# Editing an antibody Fv against PTS lactose/cellobiose transporter subunit IIA

Target, PTS lactose/cellobiose transporter subunit IIA from Bacillota: MNIHENAFSIILHSGNARSKTMQALQSAREQQFSEADNLLEEAEKEINVAHKVQTEMIQSNARGEEINLSILLIHAQDHLMTAMLAIDLAKEILLLHKDKVQK

Starting Fv, with heavy (HC) and light (LC) chains each numbered sequentially: VH: QVQLVESGGNVVQPGRSLRLSCTASGFTFSKYNMHWVRQAPDKGLEWVAIILTEGGLTFYADSVKGRFTISRDNSKDTLYLQMNSLRAEDTAVYYCAKALTDGLGDKIMDVWGQGTTVTVSS VL: DIQMTQSPSTLSASVGDRVTITCRASQSIDDFLAWYQQKPGKAPKLLIYKADELESGVPSRFSGSGSGTEFTLTISGLQPDDFATYYCQQYYKGFTFGQGTKVEIK

Folding the sequences together gives this model.
Amino acid sequence: MNIHENAFSIILHSGNARSKTMQALQSAREQQFSEADNLLEEAEKEINVAHKVQTEMIQSNARGEEINLSILLIHAQDHLMTAMLAIDLAKEILLLHKDKVQK
Amino acid sequence: QVQLVESGGNVVQPGRSLRLSCTASGFTFSKYNMHWVRQAPDKGLEWVAIILTEGGLTFYADSVKGRFTISRDNSKDTLYLQMNSLRAEDTAVYYCAKALTDGLGDKIMDVWGQGTTVTVSS
Amino acid sequence: DIQMTQSPSTLSASVGDRVTITCRASQSIDDFLAWYQQKPGKAPKLLIYKADELESGVPSRFSGSGSGTEFTLTISGLQPDDFATYYCQQYYKGFTFGQGTKVEIK
Repeated sequence: MNIHENAFSIILHSGNARSKTMQALQSAREQQFSEADNLLEEAEKEINVAHKVQTEMIQSNARGEEINLSILLIHAQDHLMTAMLAIDLAKEILLLHKDKVQK
Repeated sequence: QVQLVESGGNVVQPGRSLRLSCTASGFTFSKYNMHWVRQAPDKGLEWVAIILTEGGLTFYADSVKGRFTISRDNSKDTLYLQMNSLRAEDTAVYYCAKALTDGLGDKIMDVWGQGTTVTVSS
Repeated sequence: DIQMTQSPSTLSASVGDRVTITCRASQSIDDFLAWYQQKPGKAPKLLIYKADELESGVPSRFSGSGSGTEFTLTISGLQPDDFATYYCQQYYKGFTFGQGTKVEIK
């Protein structure tokens, strides 16, 4: 298992999820709600890939393969967790924007 | 217009070093991940390295790891590739490429430079 | 490392033909696949990303399909400008290109 490549993958997919989330909020401010919803869906797809890579490492460890922790892998977890939170909060913010224009 | 212009390609002997530059214009350079990709004569494309917008984060192909260093100077809108301990198999046209969208995680290369040629031979 | 295998390596076709290029990944990459076109002496040009999304300015005769491990690039109604080499590239984990498919005039 290539721990460096896995950490890299988590960082990039999580980073792209965060970027899509911020773009969705910009679209929501412009009342382009269909575009915002699509961007959040794309963000979730990216986070699911990062989560799959994490799950693969956990399952490999459960099968007896040793996981060597590194600063890069720890940093990758930070990106994953913050991107997940950003998506959750962005969904709430999007609902607020939609409520403002309803009526 | 988005434009990338590579320079610094040369003919050098094995074991020597060379530094490539890629000057960017037409976009906010600091907001985009940047890549180096190479192509040996009459061969396919080989990804070399990426540098993220998050300062200092870099990743390399196994074939160049430990020998090449990608870097950027956002104040000069310039991407660099420092190539040390050059080998004959490093002979290629080297392209820089920018990510399709801004942000940390974009991995798609939409705009490429014209390339600069590196030849490593005795 | 995810290996990308293209087929065929070379394809001869006439203007107006429908051509199909395939790309196979050694493991699932979902839809994280791009297609590039390269003409002799020039840099590659992005055609398709996310397996089936056309880049801006790319003619609609180009289309992509596939998910997982099997992907296709289709050119419907081949034009003189389309004789080039085509590369697939995965961006699921790392960045791996296929070996290329050269489309030549018959």

All structures and effects on binding reported here come from computation, not experiment.

## Step 1: HC 54

With serine in place of HC Glu54, the variant ties on predicted affinity with the template, the best design so far. Glutamate hydrogen-bonds to target His75 and His79, whereas the shorter serine makes no steady contact. Those bonds apparently add little, and the template stands.

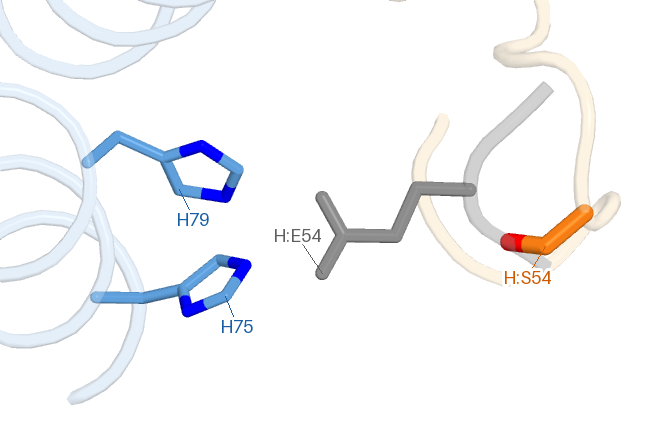
Serine in place of HC Glu54 near target His75 and His79, with the old side chain gray, the new orange and target residues blue. Only one of the repeated predictions is pictured each time, with dashes for its possible hydrogen bonds; the text goes by what most predictions agree on, which may be fewer bonds.

## Step 2: HC 103

Between the template and a variant with threonine in place of HC Gly103, neither is the better predicted binder. Glycine has no steady contact; threonine hydrogen-bonds to target Asn16 and packs against Ser19. These polar additions may only repay the cost of displacing water. The edit is dropped.

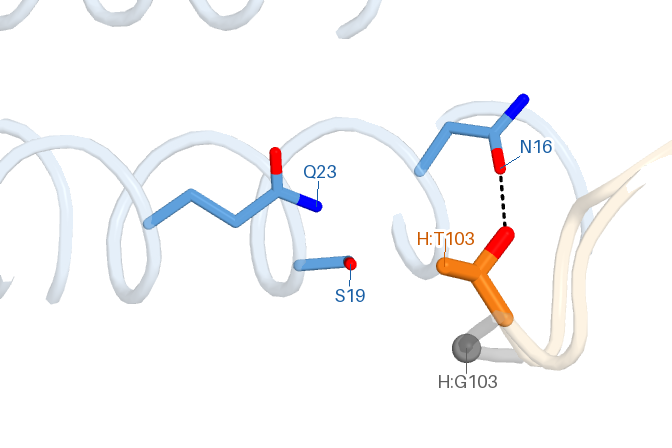
Threonine in place of HC Gly103, with target Asn16, Ser19 and Gln23.

## Step 3: HC 105, LC 32 and 50

With threonine in place of HC Gly105, histidine in place of LC Phe32 and tyrosine in place of LC Lys50, predicted binding is weaker than the template's. Originally, Gly105 grazes the target, Phe32 rests on target His13, Glu46 and Val49, and Lys50 forms a salt bridge with target Glu42. The variant cannot be placed reliably, leaving the cause unresolved.

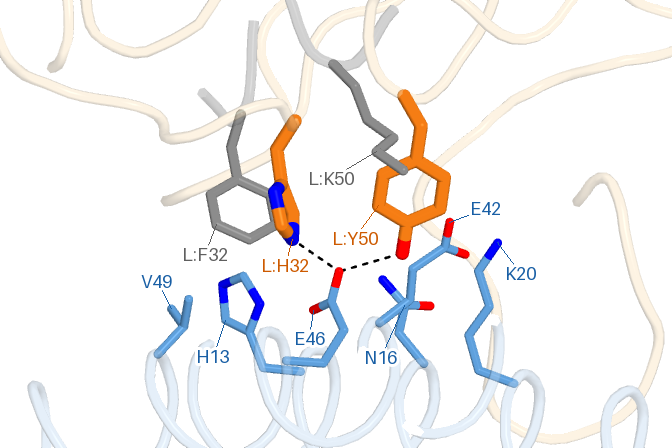
Histidine and tyrosine in place of LC Phe32 and Lys50, with target residues including His13, Glu42 and Glu46.

## Step 4: LC 92

Aspartate in place of LC Tyr92 is predicted to leave the Fv binding far less tightly. Tyrosine packs against target Val49 while its backbone hydrogen-bonds to His13. No dependable structure emerges, but a short, charged side chain is plausibly a poor cover for valine.

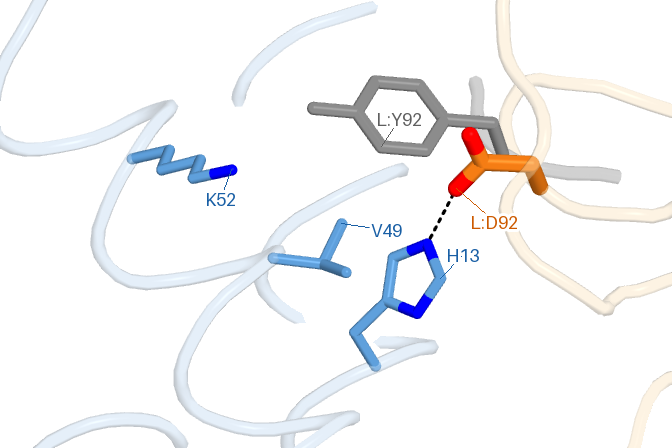
Aspartate in place of LC Tyr92, with target His13, Val49 and Lys52.

## Step 5: HC 59 and 106, LC 92

Serine in place of HC Phe59, glutamate in place of HC Asp106 and lysine in place of LC Tyr92 bring a large predicted loss in affinity. In the template, Phe59 contacts target His4, Phe8 and Leu72, and Asp106 only brushes Asn16. The new binding geometry is uncertain, though removing two aromatic packing groups is a plausible cause.

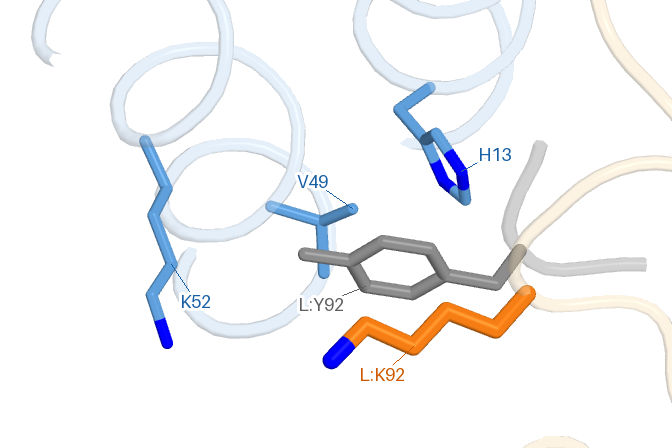
Lysine in place of LC Tyr92, with target His13, Val49 and Lys52.

## Step 6: HC 103, LC 31 and 32

With threonine in place of HC Gly103, tryptophan in place of LC Asp31 and tyrosine in place of LC Phe32, the modelled complex is about as tight as the template's. Thr103 touches target Ser19, and Trp31 keeps contact with Lys45 but forfeits the salt bridge. Tyr32 preserves the ring's packing and adds a hydrogen bond to target Glu46. None is retained.

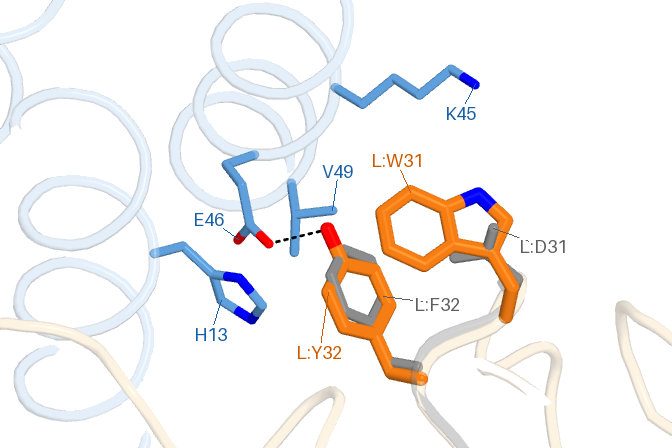
Tryptophan and tyrosine in place of LC Asp31 and Phe32, with target His13, Lys45, Glu46 and Val49.

## Step 7: HC 33

With tyrosine in place of HC Asn33, the variant loses heavily on predicted affinity. Asparagine only just reaches target Leu12. There may be no room for a large ring, although the variant yields no trustworthy structure to confirm this.

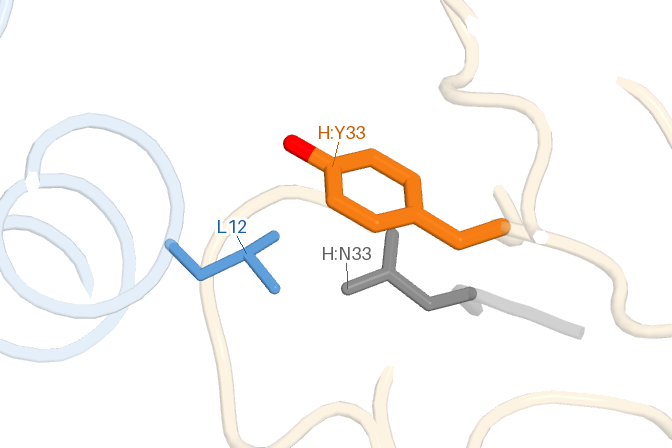
Tyrosine in place of HC Asn33, with target Leu12.

## Step 8: LC 31

Comparing the template with alanine in place of LC Asp31, the predictions favor neither. The salt bridge and packing with target Lys45 disappear, suggesting that this ion pair is dispensable. Aspartate stays.

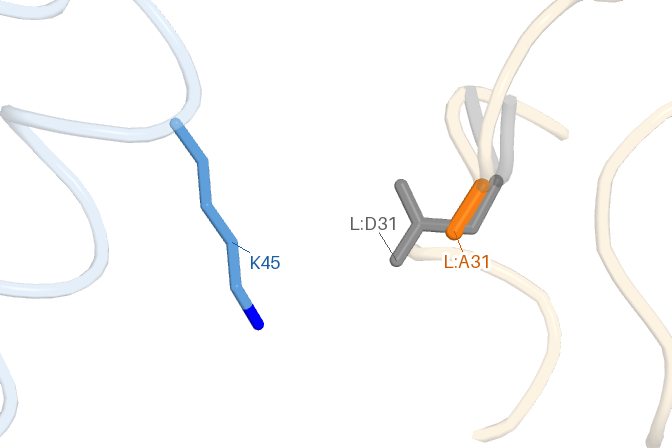
Alanine in place of LC Asp31, with target Lys45.

## Step 9: HC 107

With methionine in place of HC Lys107, computed binding strength is higher than the template's. Lysine packs against target Leu12, hydrogen-bonds to His13 and pairs with Glu46; methionine simply packs against Leu12 and His13. A neutral side chain probably fills this spot without the cost of partly burying a charge. The variant becomes the template.

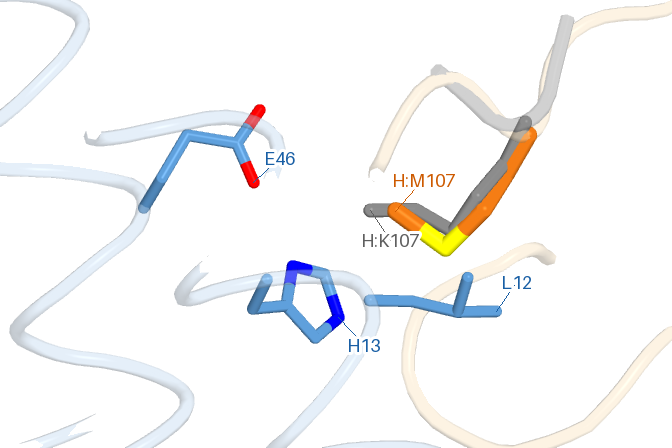
Methionine in place of HC Lys107, with target Leu12, His13 and Glu46.

## Step 10: HC 54 and 106, LC 91

Leucine in place of HC Glu54, arginine in place of HC Asp106 and glutamate in place of LC Tyr91 leave the Fv binding less tightly in the prediction. These positions have marginal contacts at most, before and after. However, the Fv shifts and HC Leu52 loses target Leu12, which may explain the decline without implicating any single edit.

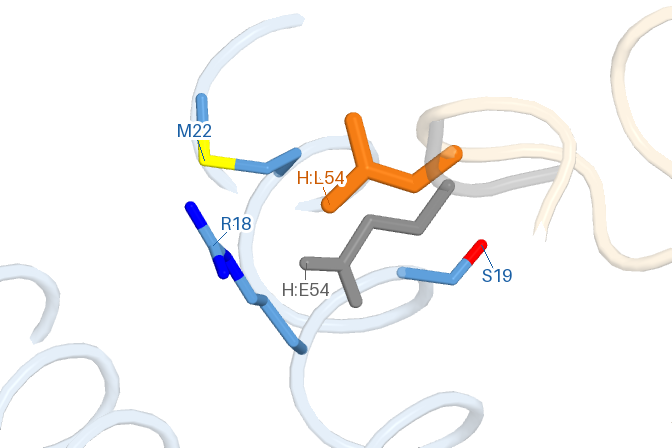
Leucine in place of HC Glu54, with the old binder laid onto the new pose beside target Arg18, Ser19 and Met22.

## Step 11: HC 55

Glutamate in place of HC Gly55 gives a predicted gain in affinity. Glycine makes no steady contact, whereas the carboxylate reaches target His75 and forms a hydrogen bond, a likely source of the gain. LC Lys93 also comes to rest against target Ser9. Glu55 joins the template.

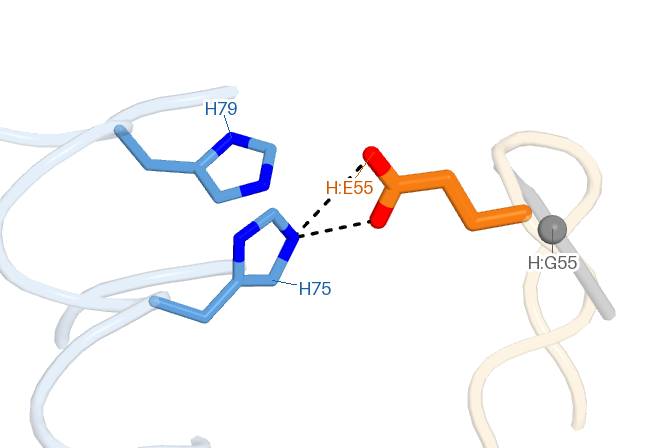
Glutamate in place of HC Gly55, with target His75 and His79.

## Step 12: HC 59

With tryptophan in place of HC Phe59, the modelled complex is looser than the template's. The larger ring keeps target Phe8 but trades Leu72 for Glu5. HC Leu52 gains contact with Phe8 while LC Phe95 loses it, suggesting that the extra bulk disturbs this hydrophobic cluster.

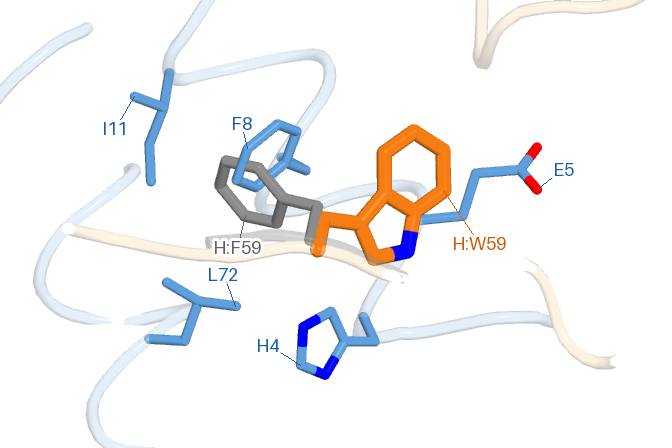
Tryptophan in place of HC Phe59, with target residues including Glu5, Phe8 and Leu72.

## Step 13: HC 59, LC 30 and 32

With methionine in place of HC Phe59, glutamate in place of LC Asp30 and tyrosine in place of LC Phe32, the variant wins on predicted affinity. Flexible Met59 lies against target His4, Glu5 and Phe8, leaving Leu72. Glu30 maintains the salt bridge to target Lys52, and the Tyr32 hydroxyl adds a bond to Glu46. HC Glu54 takes over the bond to target His75 from Glu55. Credit cannot be divided here, and all three edits enter the template.

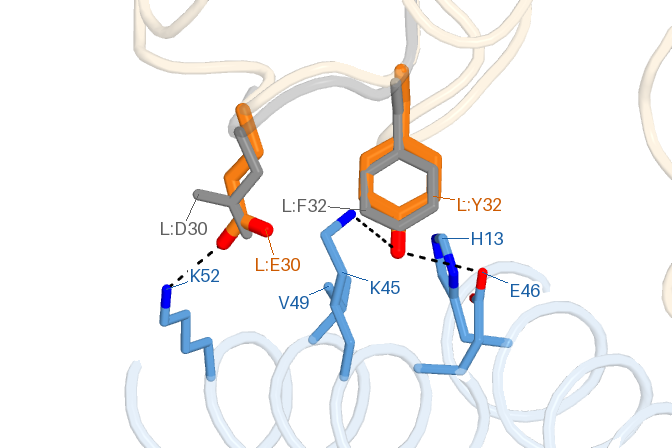
Glutamate and tyrosine in place of LC Asp30 and Phe32, with target residues including Glu46, Val49 and Lys52.

## Step 14: HC 59, 102 and 104

Between the template and a variant with phenylalanine in place of HC Met59, serine in place of HC Asp102 and tyrosine in place of HC Leu104, neither is predicted to bind better. Phe59 keeps methionine's partners, and Ser102 loses only a glancing contact. Tyr104 retains target His79, exchanges Ile11 for Gly15 and bonds to Ser19 through its backbone. The changes appear to balance, and the template stands.

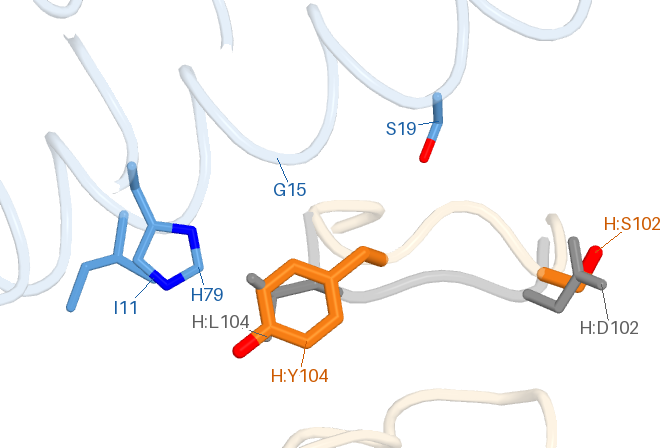
Serine and tyrosine in place of HC Asp102 and Leu104, with target Ile11, Gly15, Ser19 and His79.

## Step 15: HC 50, 100 and 104

With valine in place of HC Ile50, lysine in place of HC Leu100 and tyrosine in place of HC Leu104, predicted binding is level with the template's. Val50 still meets target Phe8, and position 100 remains without steady contact. Tyr104 adds target Leu12 and Gly15 to leucine's partners, but the broader packing brings no net benefit. The edits are dropped.

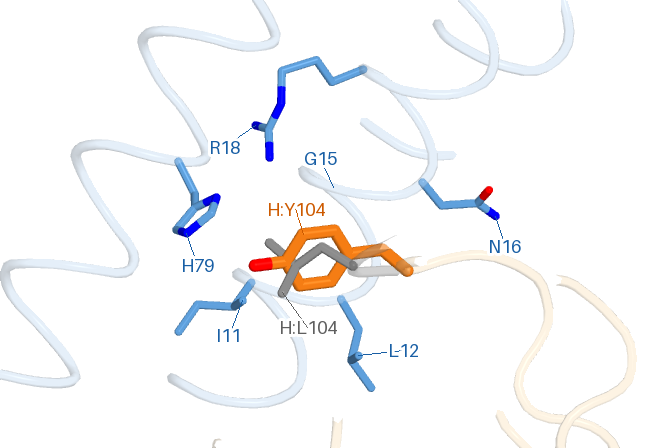
Tyrosine in place of HC Leu104, with target residues including Ile11, Leu12, Gly15 and His79.

## Step 16: LC 31, 32 and 92

Threonine in place of LC Asp31, leucine in place of LC Tyr32 and methionine in place of LC Tyr92 are predicted to weaken binding. Thr31 gives up target Lys45, Leu32 loses both packing and hydrogen bonding with Glu46, and Met92 preserves tyrosine's contacts. Since the Lys45 bridge seems dispensable in step 8, the lost rings, particularly at 32, are likelier causes.

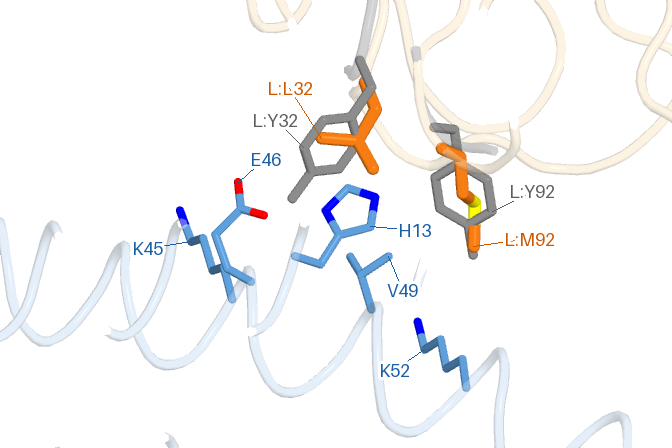
Leucine and methionine in place of LC Tyr32 and Tyr92, with target residues including His13, Glu46 and Val49.

## Step 17: HC 50, 59 and 107

Valine in place of HC Ile50, phenylalanine in place of HC Met59 and glutamine in place of HC Met107 produce a predicted loss in affinity. Val50 and Phe59 both still contact target Phe8, while Gln107 keeps Leu12 but loses His13. The first two edits are tolerated in steps 15 and 14, so polar glutamine is the main suspect, though it is not tested alone.

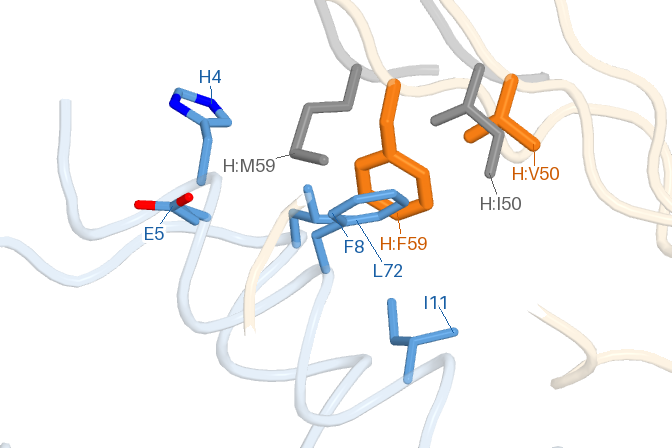
Valine and phenylalanine in place of HC Ile50 and Met59, with target residues including Phe8 and Leu72.

## Step 18: HC 59

With phenylalanine in place of HC Met59, the modelled complex is about as tight as the template's. The ring keeps target Phe8 but lacks methionine's contacts with His4 and Glu5. This tie suggests that the gain in step 13 comes mainly from the LC edits. Methionine stays.

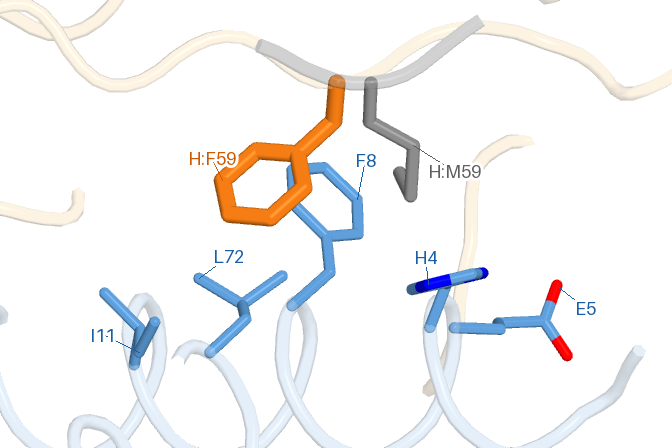
Phenylalanine in place of HC Met59, with target residues including His4, Glu5 and Phe8.

## Final design and target preferences

The best design is that of step 13, carrying HC Glu55, Met59 and Met107 and LC Glu30 and Tyr32. Its interface is confidently modelled, and its predicted binding is far stronger than the starting Fv's.

Final sequence: VH: QVQLVESGGNVVQPGRSLRLSCTASGFTFSKYNMHWVRQAPDKGLEWVAIILTEEGLTMYADSVKGRFTISRDNSKDTLYLQMNSLRAEDTAVYYCAKALTDGLGDMIMDVWGQGTTVTVSS VL: DIQMTQSPSTLSASVGDRVTITCRASQSIEDYLAWYQQKPGKAPKLLIYKADELESGVPSRFSGSGSGTEFTLTISGLQPDDFATYYCQQYYKGFTFGQGTKVEIK

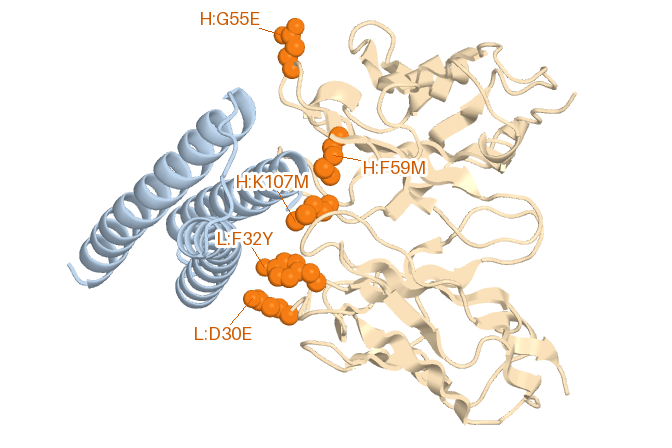
The final complex, with the target pale blue, the binder pale orange and side chains that differ from the start as orange spheres.

The predictions favor nonpolar cover for target Phe8, Ile11, Leu12 and His13. HC Ile50, Leu52, Leu57 and methionine or phenylalanine at 59 surround Phe8, while methionine at HC 107 suits Leu12 and His13 better than lysine does. Around target Val49, they favor aromatic rings at LC 32 and 92, with Tyr32 also bonding to target Glu46.

Acidic side chains suit the edges: glutamate at HC 55 near target His75, where it and Glu54 trade the hydrogen bond, and an acid at LC 30 facing target Lys52. The salt bridge to target Lys45 appears optional.

The predictions disfavor tyrosine at HC 33, tryptophan at HC 59 and aspartate at LC 92. Less certainly, because the evidence comes from combined edits, they also disfavor lysine at LC 92, glutamine at HC 107, and histidine or leucine at LC 32.